# Shaping a nanobody against a DUF4058 protein

A negatively charged aspartate stands on a helix at this binding site, beside strands rich in leucine and valine. It belongs to the target, a bacterial DUF4058 domain-containing protein, and the binder is a nanobody. All structures and binding effects described here are model predictions, and none has been measured.

Target sequence: MPTIFPGMDPYLEHPSLWPGFHNWFIISMAEAMQQRLRPRYLAAVEARVYIEGGDRDVIPDVLIRRPGPRPDGPGPGGRQAVAVAEEDGPVIVRAAPGVEVNESYLTILDRSSGLRVVTVIELLSPSNKCRGPGRSLYRQKQRDVLGSDAHLVELDLLRTGRHTVAVPGGLAESRGPYHYLICVTRARRPRDEFELYPRSLRRPLPTLSIPLADPDPDLRLDLNPVLSRTYDAGSYRDRIDYARPCRPALSDEDQAWADGLIRRPEPPADV

Starting nanobody: EVQLVESGGGVVQPGGSLRLSCVASRITSGNRIMAWYRQTPGNQRDWLATILASGELLYADSVKGRFTVSRDNAKNTVYLQMNSLRPEDTALYYCRDQIRSYWGQGTLVTVSS

Folding the sequences together gives this model.
């Protein structure tokens, strides 16, 4: 299914869709690069796992989603966190609504050096761009990578939230406004130079120059086929409700522009 | 500053087993990509094994089937289980953080009758 927008689809930023899209996009990037990285390099999909939200200590939610009260007996009834004294069966407890977050990223590993990390590629999640454990973990890893010999590639395809990529925000904005930002910070000393790909939502995504280890040249990766593959693989044409307002909201001008594209039926309707 | 401390080295007979530990001095909020190396006198450090942040494991051919890497995130510790030890495994064993390029100080393993 072809994408409706010339670049990033702003409807994909919806909180209910982004986690799945994020993981698909990371996998699609790895797939697009893997054969070109051989034999020296390996793209590995890795994950950061943490608990977000909740009003108390982290407890895995094994049984509770929302059912009504259940008896204290061993019966299979509805779900409620109940301490079951003296029962031989499981104790049912109701956790606070903390949610396990599995946040994927890529590493490019150098097989010739025992799988040393050459490049880290991050796709930002909303939790990275607002106060909380997701941001704290992201910023710690960002500091670790920037203090290392690894290159850092950061894709910020989210219009909302705090400025998060490695370049200082003032420098990022020096060329005017943008909706999306990609930042490449090469492993150099000093780390005071940033390669930026600012993007309006009205333009295609860039072809990135992804740095590798010396003396190998950068890997050039066109992100538009990656996005198209992700959109098709996730069936996002069928899952997005384009009849509803975009969330996060677009400006009135951008929403009017988006509505013009959405009102075009899929390819057969263009005829 | 992060420091890596290896421990668990010692003297063992051929065919024996040892478990080495590598503890990072600071708790980090994510899994590290960690590797084990060894060094004999007068030689460069040889790569043995790597554990990725995901837990995926890769081994050098020289140790496949005899050595196993594992991780305990609660203790911020990576282990090297060494089985079927041979006199050729006598070396100073190091762990390394593969992103930050930090080495530990090493722990000596001696395999002798």

Numbering runs sequentially along each chain, without an antibody numbering scheme. The aspartate is target Asp144, which initially forms a salt bridge with Arg100 in the nanobody's third binding loop, CDR3. CDR2 meets target Glu46, Leu109, Gly114 and Leu115, while CDR1 reaches target Leu137. Every mutation is in the nanobody, and each variant is built on and compared with the running best, initially the starting design.

## Ser29Gly and Ile33Ala

In CDR1, Ser29 rests against target Leu137, and Ile33 grazes target Glu46, Thr107, Leu109 and Val117. Shrinking both leaves predicted binding about the same, and the starting design stays. The smaller residues make only faint contacts, but binder Thr28 now meets target Gln140 and binder Arg32 meets Asp144, which may compensate.

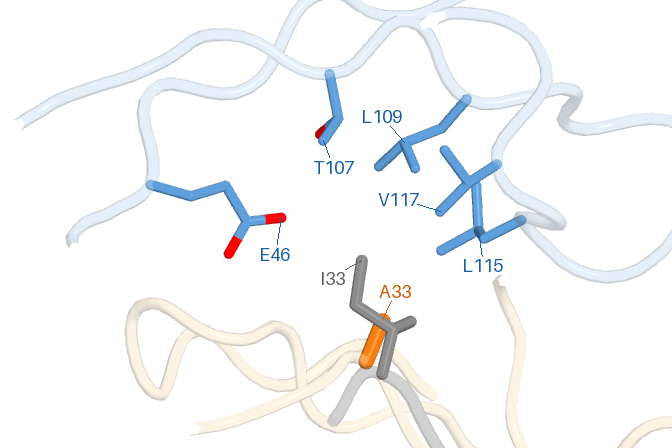
Ile33Ala is shown near target Glu46, Leu109 and Val117, with the old side chain gray, the new one orange and target residues blue. The close-ups each come from a single predicted structure, whose polar contacts are dashed; the text follows the consensus of the predictions, so the two can differ.

## Gln98Glu and Arg100Asn

Gln98 hydrogen-bonds to the backbone of target Gly114 and lies against target Arg116, while Arg100 pairs with Asp144. The variant is predicted to destabilize the complex and is dropped. The model cannot place it reliably, so new contacts are unknown. Glutamate lacks glutamine's side-chain hydrogen-bond donor and asparagine lacks arginine's charge, and either loss could matter.

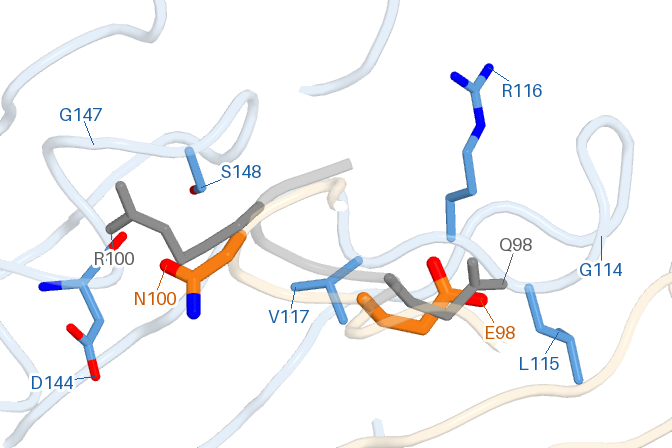
Gln98Glu and Arg100Asn are shown with target Gly114, Arg116 and Asp144.

## Ser29Gly, Leu52Phe and Ile99Ser

Ser29 touches target Leu137, Leu52 touches target Leu109, and Ile99 touches target Val117. This combination is inferior by the score and is discarded. Again no dependable binding arrangement emerges. Phenylalanine may crowd its neighbors, or serine may leave a hydrophobic patch uncovered.

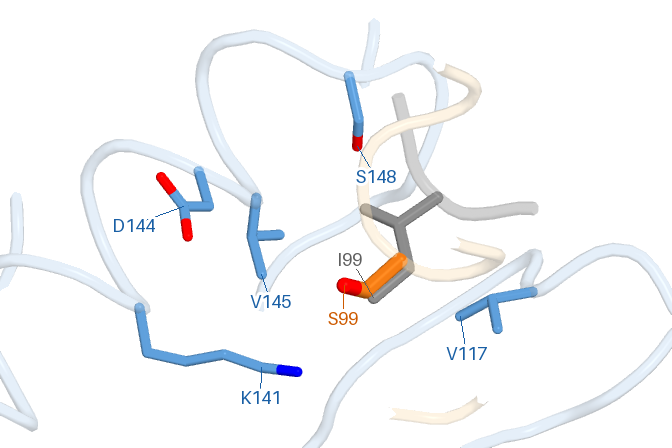
Ile99Ser is shown near target Val117, Asp144 and Val145.

## Ala53Val and Arg100Lys

Ala53 in CDR2 makes a backbone hydrogen bond to target Glu46, and Arg100 holds the salt bridge to Asp144. The pair is predicted to strengthen binding greatly and becomes the running best.

Val53 keeps the hydrogen bond and adds side-chain packing against Glu46. Lys100 lies against Asp144 without a salt bridge, and in this design binder Arg32 supplies one. Closer packing and a different partner for the aspartate may both help, but the two mutations cannot be judged separately.

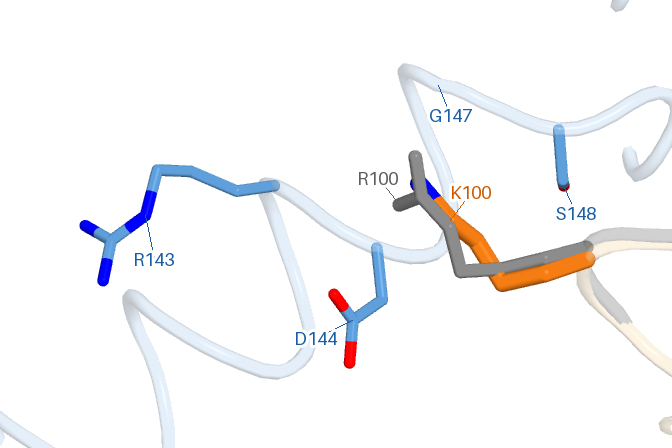
Arg100Lys is shown beside target Asp144, Gly147 and Ser148.

## Asn31Tyr and Ile33Thr

Asn31 has no lasting target contact, and Ile33 brushes target Thr107, Leu109, Leu115 and Val117. Together the mutations are predicted to weaken binding, so they are set aside. Tyr31 only skims target Val49, and Thr33 skims target Glu46, Leu115 and Val117. Such light contacts do not explain the decline.

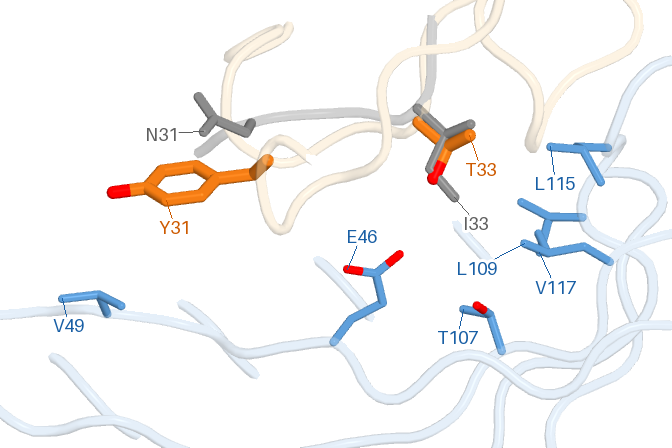
Ile33Thr and Asn31Tyr are shown with target Glu46, Val49, Leu115 and Val117.

## Val53Ser, Ile99Val and Lys100Pro

Val53 sits against target Glu46, Ile99 against target Val117 and Val145, and Lys100 against Asp144. The variant is inferior by the score and is not kept.

Ser53 hydrogen-bonds to Glu46 but loses valine's packing, while Val99 and Pro100 both touch Asp144. Binder Arg26 replaces Arg32 in the salt bridge, binder Arg96 pairs with target Asp149, and binder Tyr37 loses its hydrogen bond to the backbone of target Ser113. The new charge pairs apparently do not repay the losses.

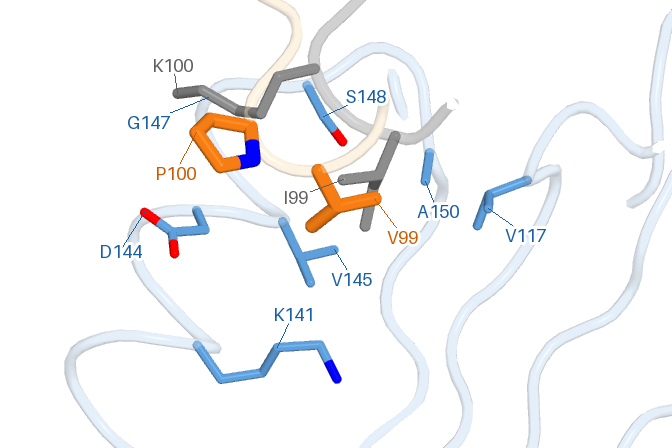
Ile99Val and Lys100Pro are shown with target Val117, Asp144 and Val145.

## Ile33Thr and Ile99Leu

Ile33 lightly touches the target's strands, and Ile99 contacts target Val117 and Val145. This pair is predicted to stabilize the complex, and both mutations are carried forward.

Leu99 keeps both valines and adds target Asp144 and Ser148, while Thr33 remains peripheral. Leucine branches farther from the backbone than isoleucine, which may suit the space between strand and helix. It is the likelier contributor, although it is not tested alone.

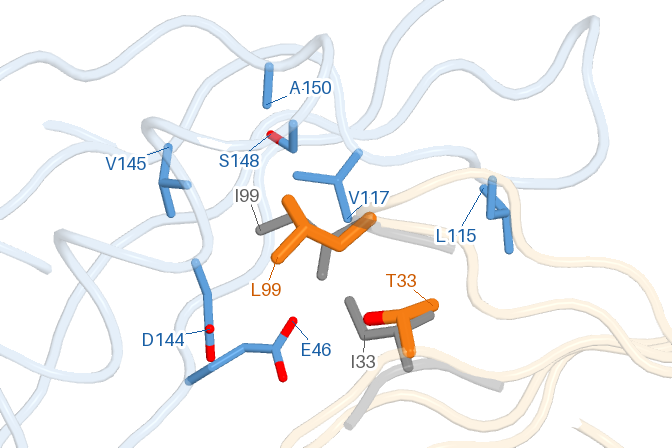
Ile99Leu and Ile33Thr are shown with target Leu115, Val117, Asp144, Val145 and Ser148.

## Asn31Val and Lys100Tyr

Asn31 makes no steady contact, whereas Lys100 lies along target Asp144 and Ser148. Predicted binding is essentially unchanged, and the running best stands. Val31 stays clear of the target, and Tyr100 touches Ser148 and hydrogen-bonds to the backbone of Asp144. Binder Ser29 and Ser101 also gain hydrogen bonds, so a positive charge at position 100 seems dispensable when other contacts form.

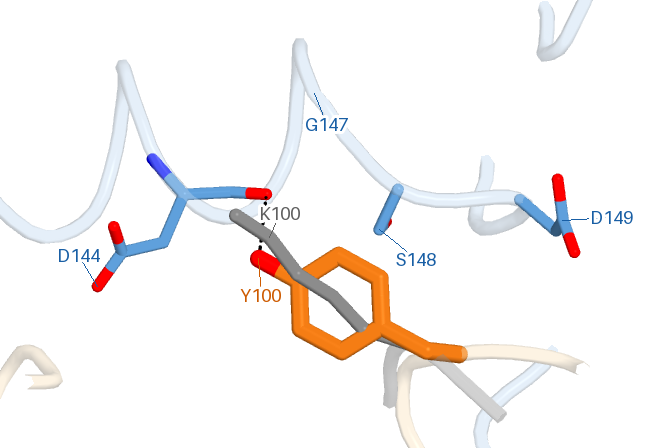
Lys100Tyr is shown near target Asp144, Ser148 and Asp149.

## Arg32Lys and Gln98Gly

Arg32 forms the salt bridge with target Asp144. Gln98 hydrogen-bonds to the backbones of target Gly114 and Val117 and lies across target Leu115 and Arg116. The variant is predicted to destabilize the complex severely and is rejected.

Its position on the target is too uncertain to read contacts from. Glycine removes a well-connected side chain and loosens the backbone, while lysine keeps arginine's charge but not its reach or shape. Either could be responsible.

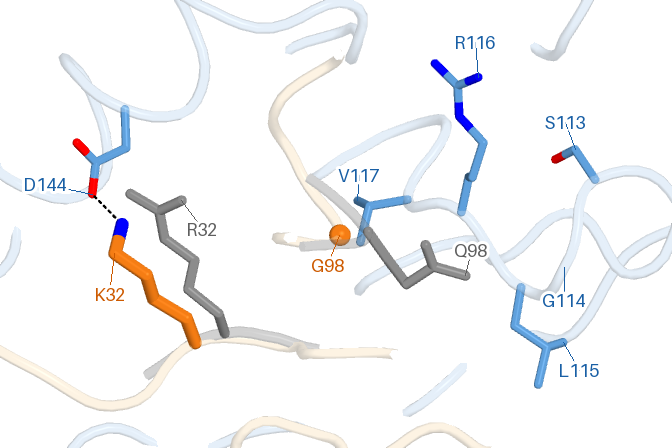
Gln98Gly and Arg32Lys are shown with target Gly114, Arg116, Val117 and Asp144.

## Asn31Tyr, Leu58Tyr and Ser101Gly

Asn31 is still unengaged, Leu58 touches target Leu115, and Ser101 grazes target Asp149. Superior by the score, this variant becomes the running best.

Tyr58 spans target Leu42 and Leu115, Tyr31 brushes target Val49 and Leu137, and Gly101 has no steady partner. A broad ring covering two leucines is a plausible source of the gain, though not an isolated one. Asn31Tyr and Ile33Thr, rejected earlier as a pair, are now both present, so a mutation's worth may depend on its surroundings.

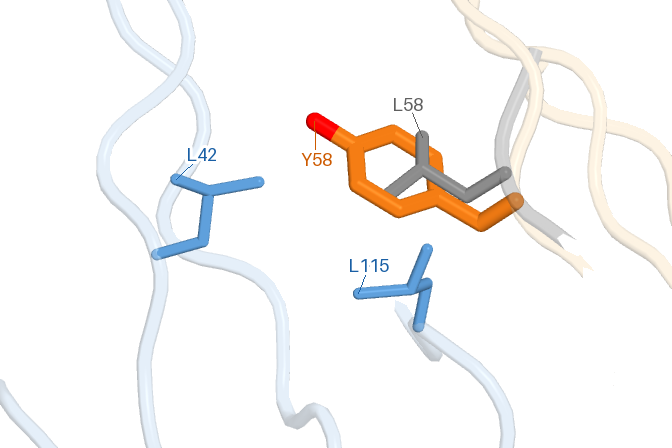
Leu58Tyr is shown with target Leu42 and Leu115.

## Thr50Ser, Leu99Tyr and Lys100Gln

Thr50 hydrogen-bonds to the backbone of target Gly114 and touches Leu115. Leu99 contacts target Val117, Asp144, Val145 and Ser148, and Lys100 contacts Asp144, Gly147 and Ser148. The changes are predicted to weaken binding sharply and are discarded.

Ser50 retains threonine's contacts, and Gln100 loses Asp144 but hydrogen-bonds to the backbone of Gly147. Tyr99 gives up Ser148 and extends to target Val120 and Lys141. The ring may be too large here, despite reaching more residues.

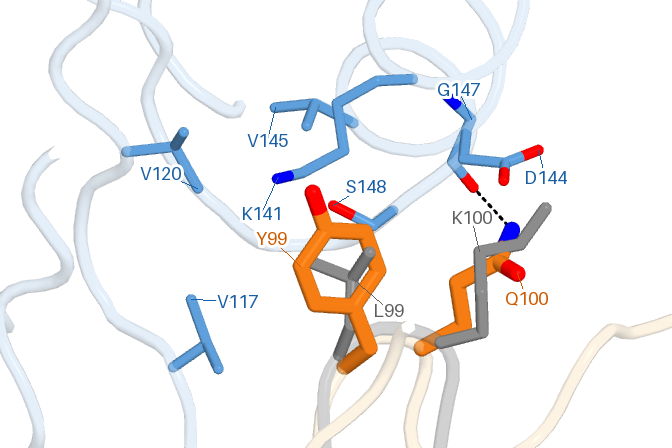
Leu99Tyr and Lys100Gln are shown with target Val117, Val120, Lys141, Asp144 and Gly147.

## Tyr31Asp and Leu99Ala

Tyr31 skims target Val49 and Leu137, and Leu99 bridges Val117 and the target helix. The variant is inferior by the score and is dropped. Asp31 just reaches target Tyr105, and Lys100 loses Gly147. Ala99 keeps Val117 and gains a backbone hydrogen bond with target Asp149, but is probably too short to replace leucine's packing on the helix.

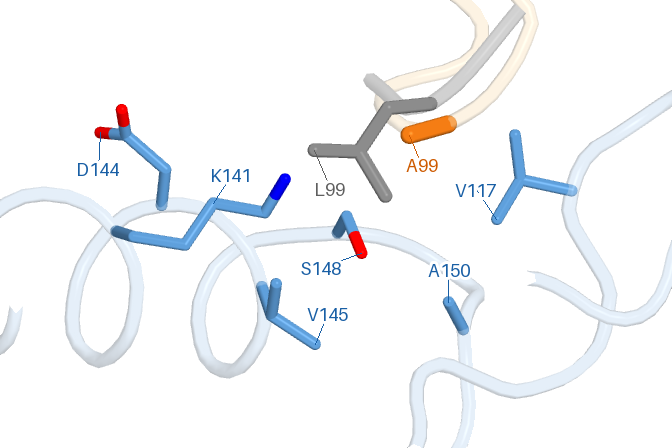
Leu99Ala is shown near target Val117, Asp144, Val145 and Ser148.

## Ser29Leu, Gly30Ala and Val53Ile

Ser29 and Gly30 have no steady partners, while Val53 touches and hydrogen-bonds to target Glu46. The variant is about level by the score, so the running best is retained. Leu29 and Ala30 remain unengaged, and Ile53 keeps the packing without the hydrogen bond. A branched hydrophobic side chain may be what counts at position 53.

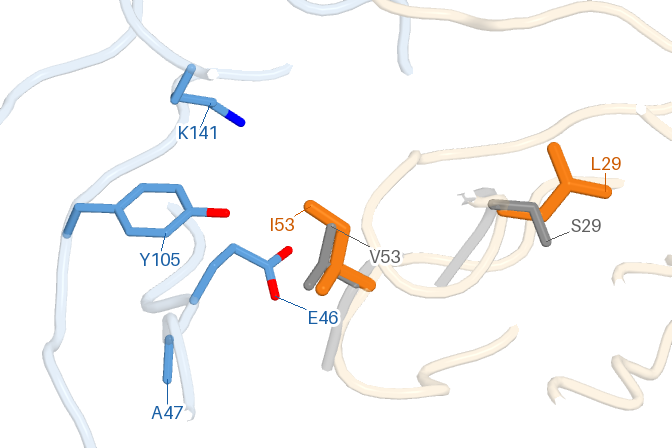
Val53Ile and Ser29Leu are shown with target Glu46, Tyr105 and Lys141.

## Val53Ala and Leu99His

Val53 rests against target Glu46, and Leu99 links Val117 to the target helix. This pair is predicted to destabilize the complex greatly and is not adopted. Ala53 only grazes target Glu46 and Tyr105. His99, like alanine, keeps Val117 and bonds to the backbone of Asp149 but loses the helix packing. Thinning both contact patches at once may explain the large loss.

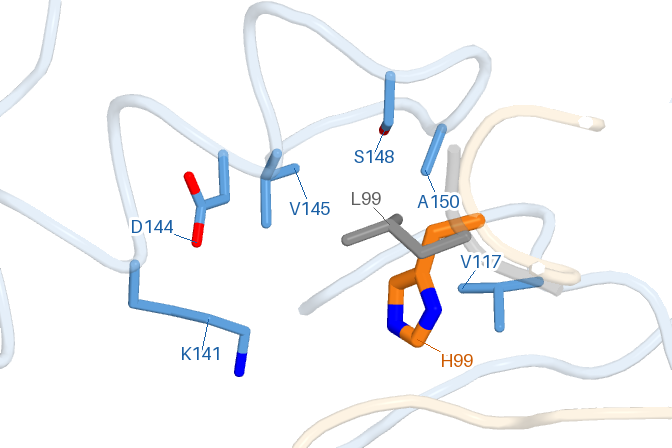
Leu99His is shown near target Val117, Asp144, Val145 and Ser148.

## Ser54Arg, Arg96Ser and Leu99Phe

Ser54 makes a backbone hydrogen bond to target Glu46, Arg96 brushes target Arg116, and Leu99 sits between strand and helix. Far inferior by the score, the variant is rejected. Arg54 keeps the bond and adds packing against Glu46, while Ser96 loses contact. Phe99 mirrors tyrosine, reaching Val120 and Lys141 but losing Ser148, which again suggests a ring fits poorly.

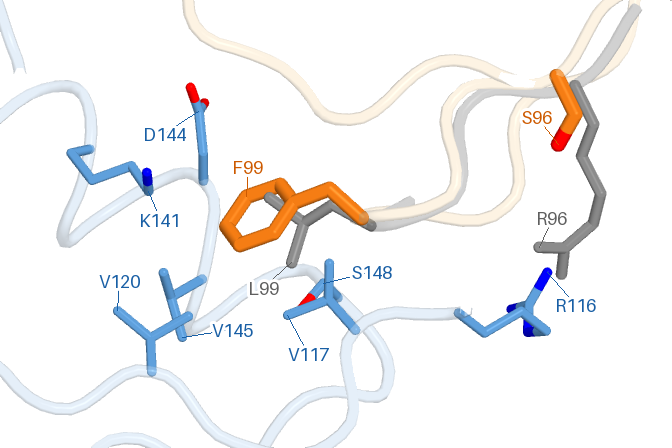
Leu99Phe and Arg96Ser are shown with target Arg116, Val117, Val120 and Lys141.

## Thr33Trp, Thr50Met and Leu99His

Thr33 lightly touches the target's strands, Thr50 engages target Gly114 and Leu115, and Leu99 contacts Val117 and the helix. The set is predicted to weaken binding greatly and is discarded. The model finds no trustworthy placement. Tryptophan may crowd the strands, methionine lacks threonine's hydrogen-bonding hydroxyl, and histidine may again fit poorly.

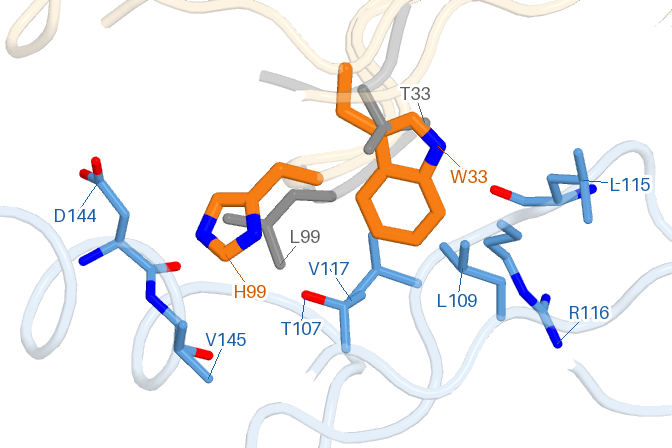
Leu99His and Thr33Trp are shown near target Leu109, Val117 and Val145, with the variant laid onto the earlier design's pose.

## What this target wants from a binder

The overall best carries Asn31Tyr, Ile33Thr, Ala53Val, Leu58Tyr, Ile99Leu, Arg100Lys and Ser101Gly. It is far superior to the start by the score, and its interface is modelled with confidence.

Final nanobody: EVQLVESGGGVVQPGGSLRLSCVASRITSGYRTMAWYRQTPGNQRDWLATILVSGELYYADSVKGRFTVSRDNAKNTVYLQMNSLRPEDTALYYCRDQLKGYWGQGTLVTVSS

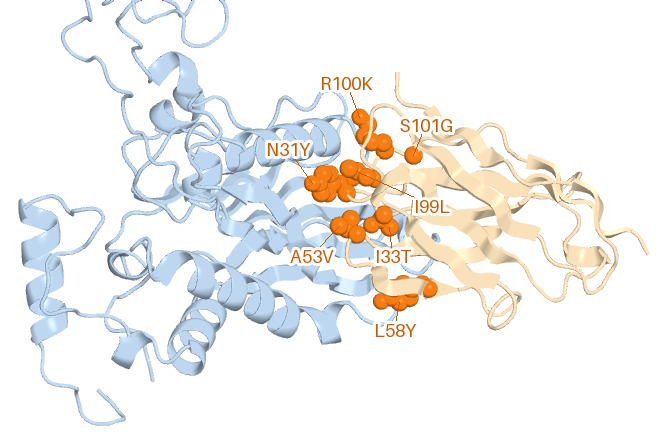
The whole final complex is shown with the target pale blue, the binder pale orange and side chains that differ from the start as orange spheres.

The predictions favor leucine at binder position 99, between target Val117 and Val145, valine or isoleucine at 53 against target Glu46, and tyrosine at 58 over target Leu42 and Leu115. Binder Trp47 and Leu52 add packing against target Gly114 and Leu109.

They also favor keeping the polar anchors: binder Arg32 paired with target Asp144, Ser54 bonded to Glu46, and Tyr37, Thr50 and Gln98 bonded to the target backbone between Ser113 and Val117. Position 100 accepts lysine or tyrosine, and positions 29 to 31 appear comparatively tolerant.

The predictions argue against rings or very small residues at 99, shrinking position 53, and replacing Gln98. Since every variant combines mutations, these preferences remain inferences.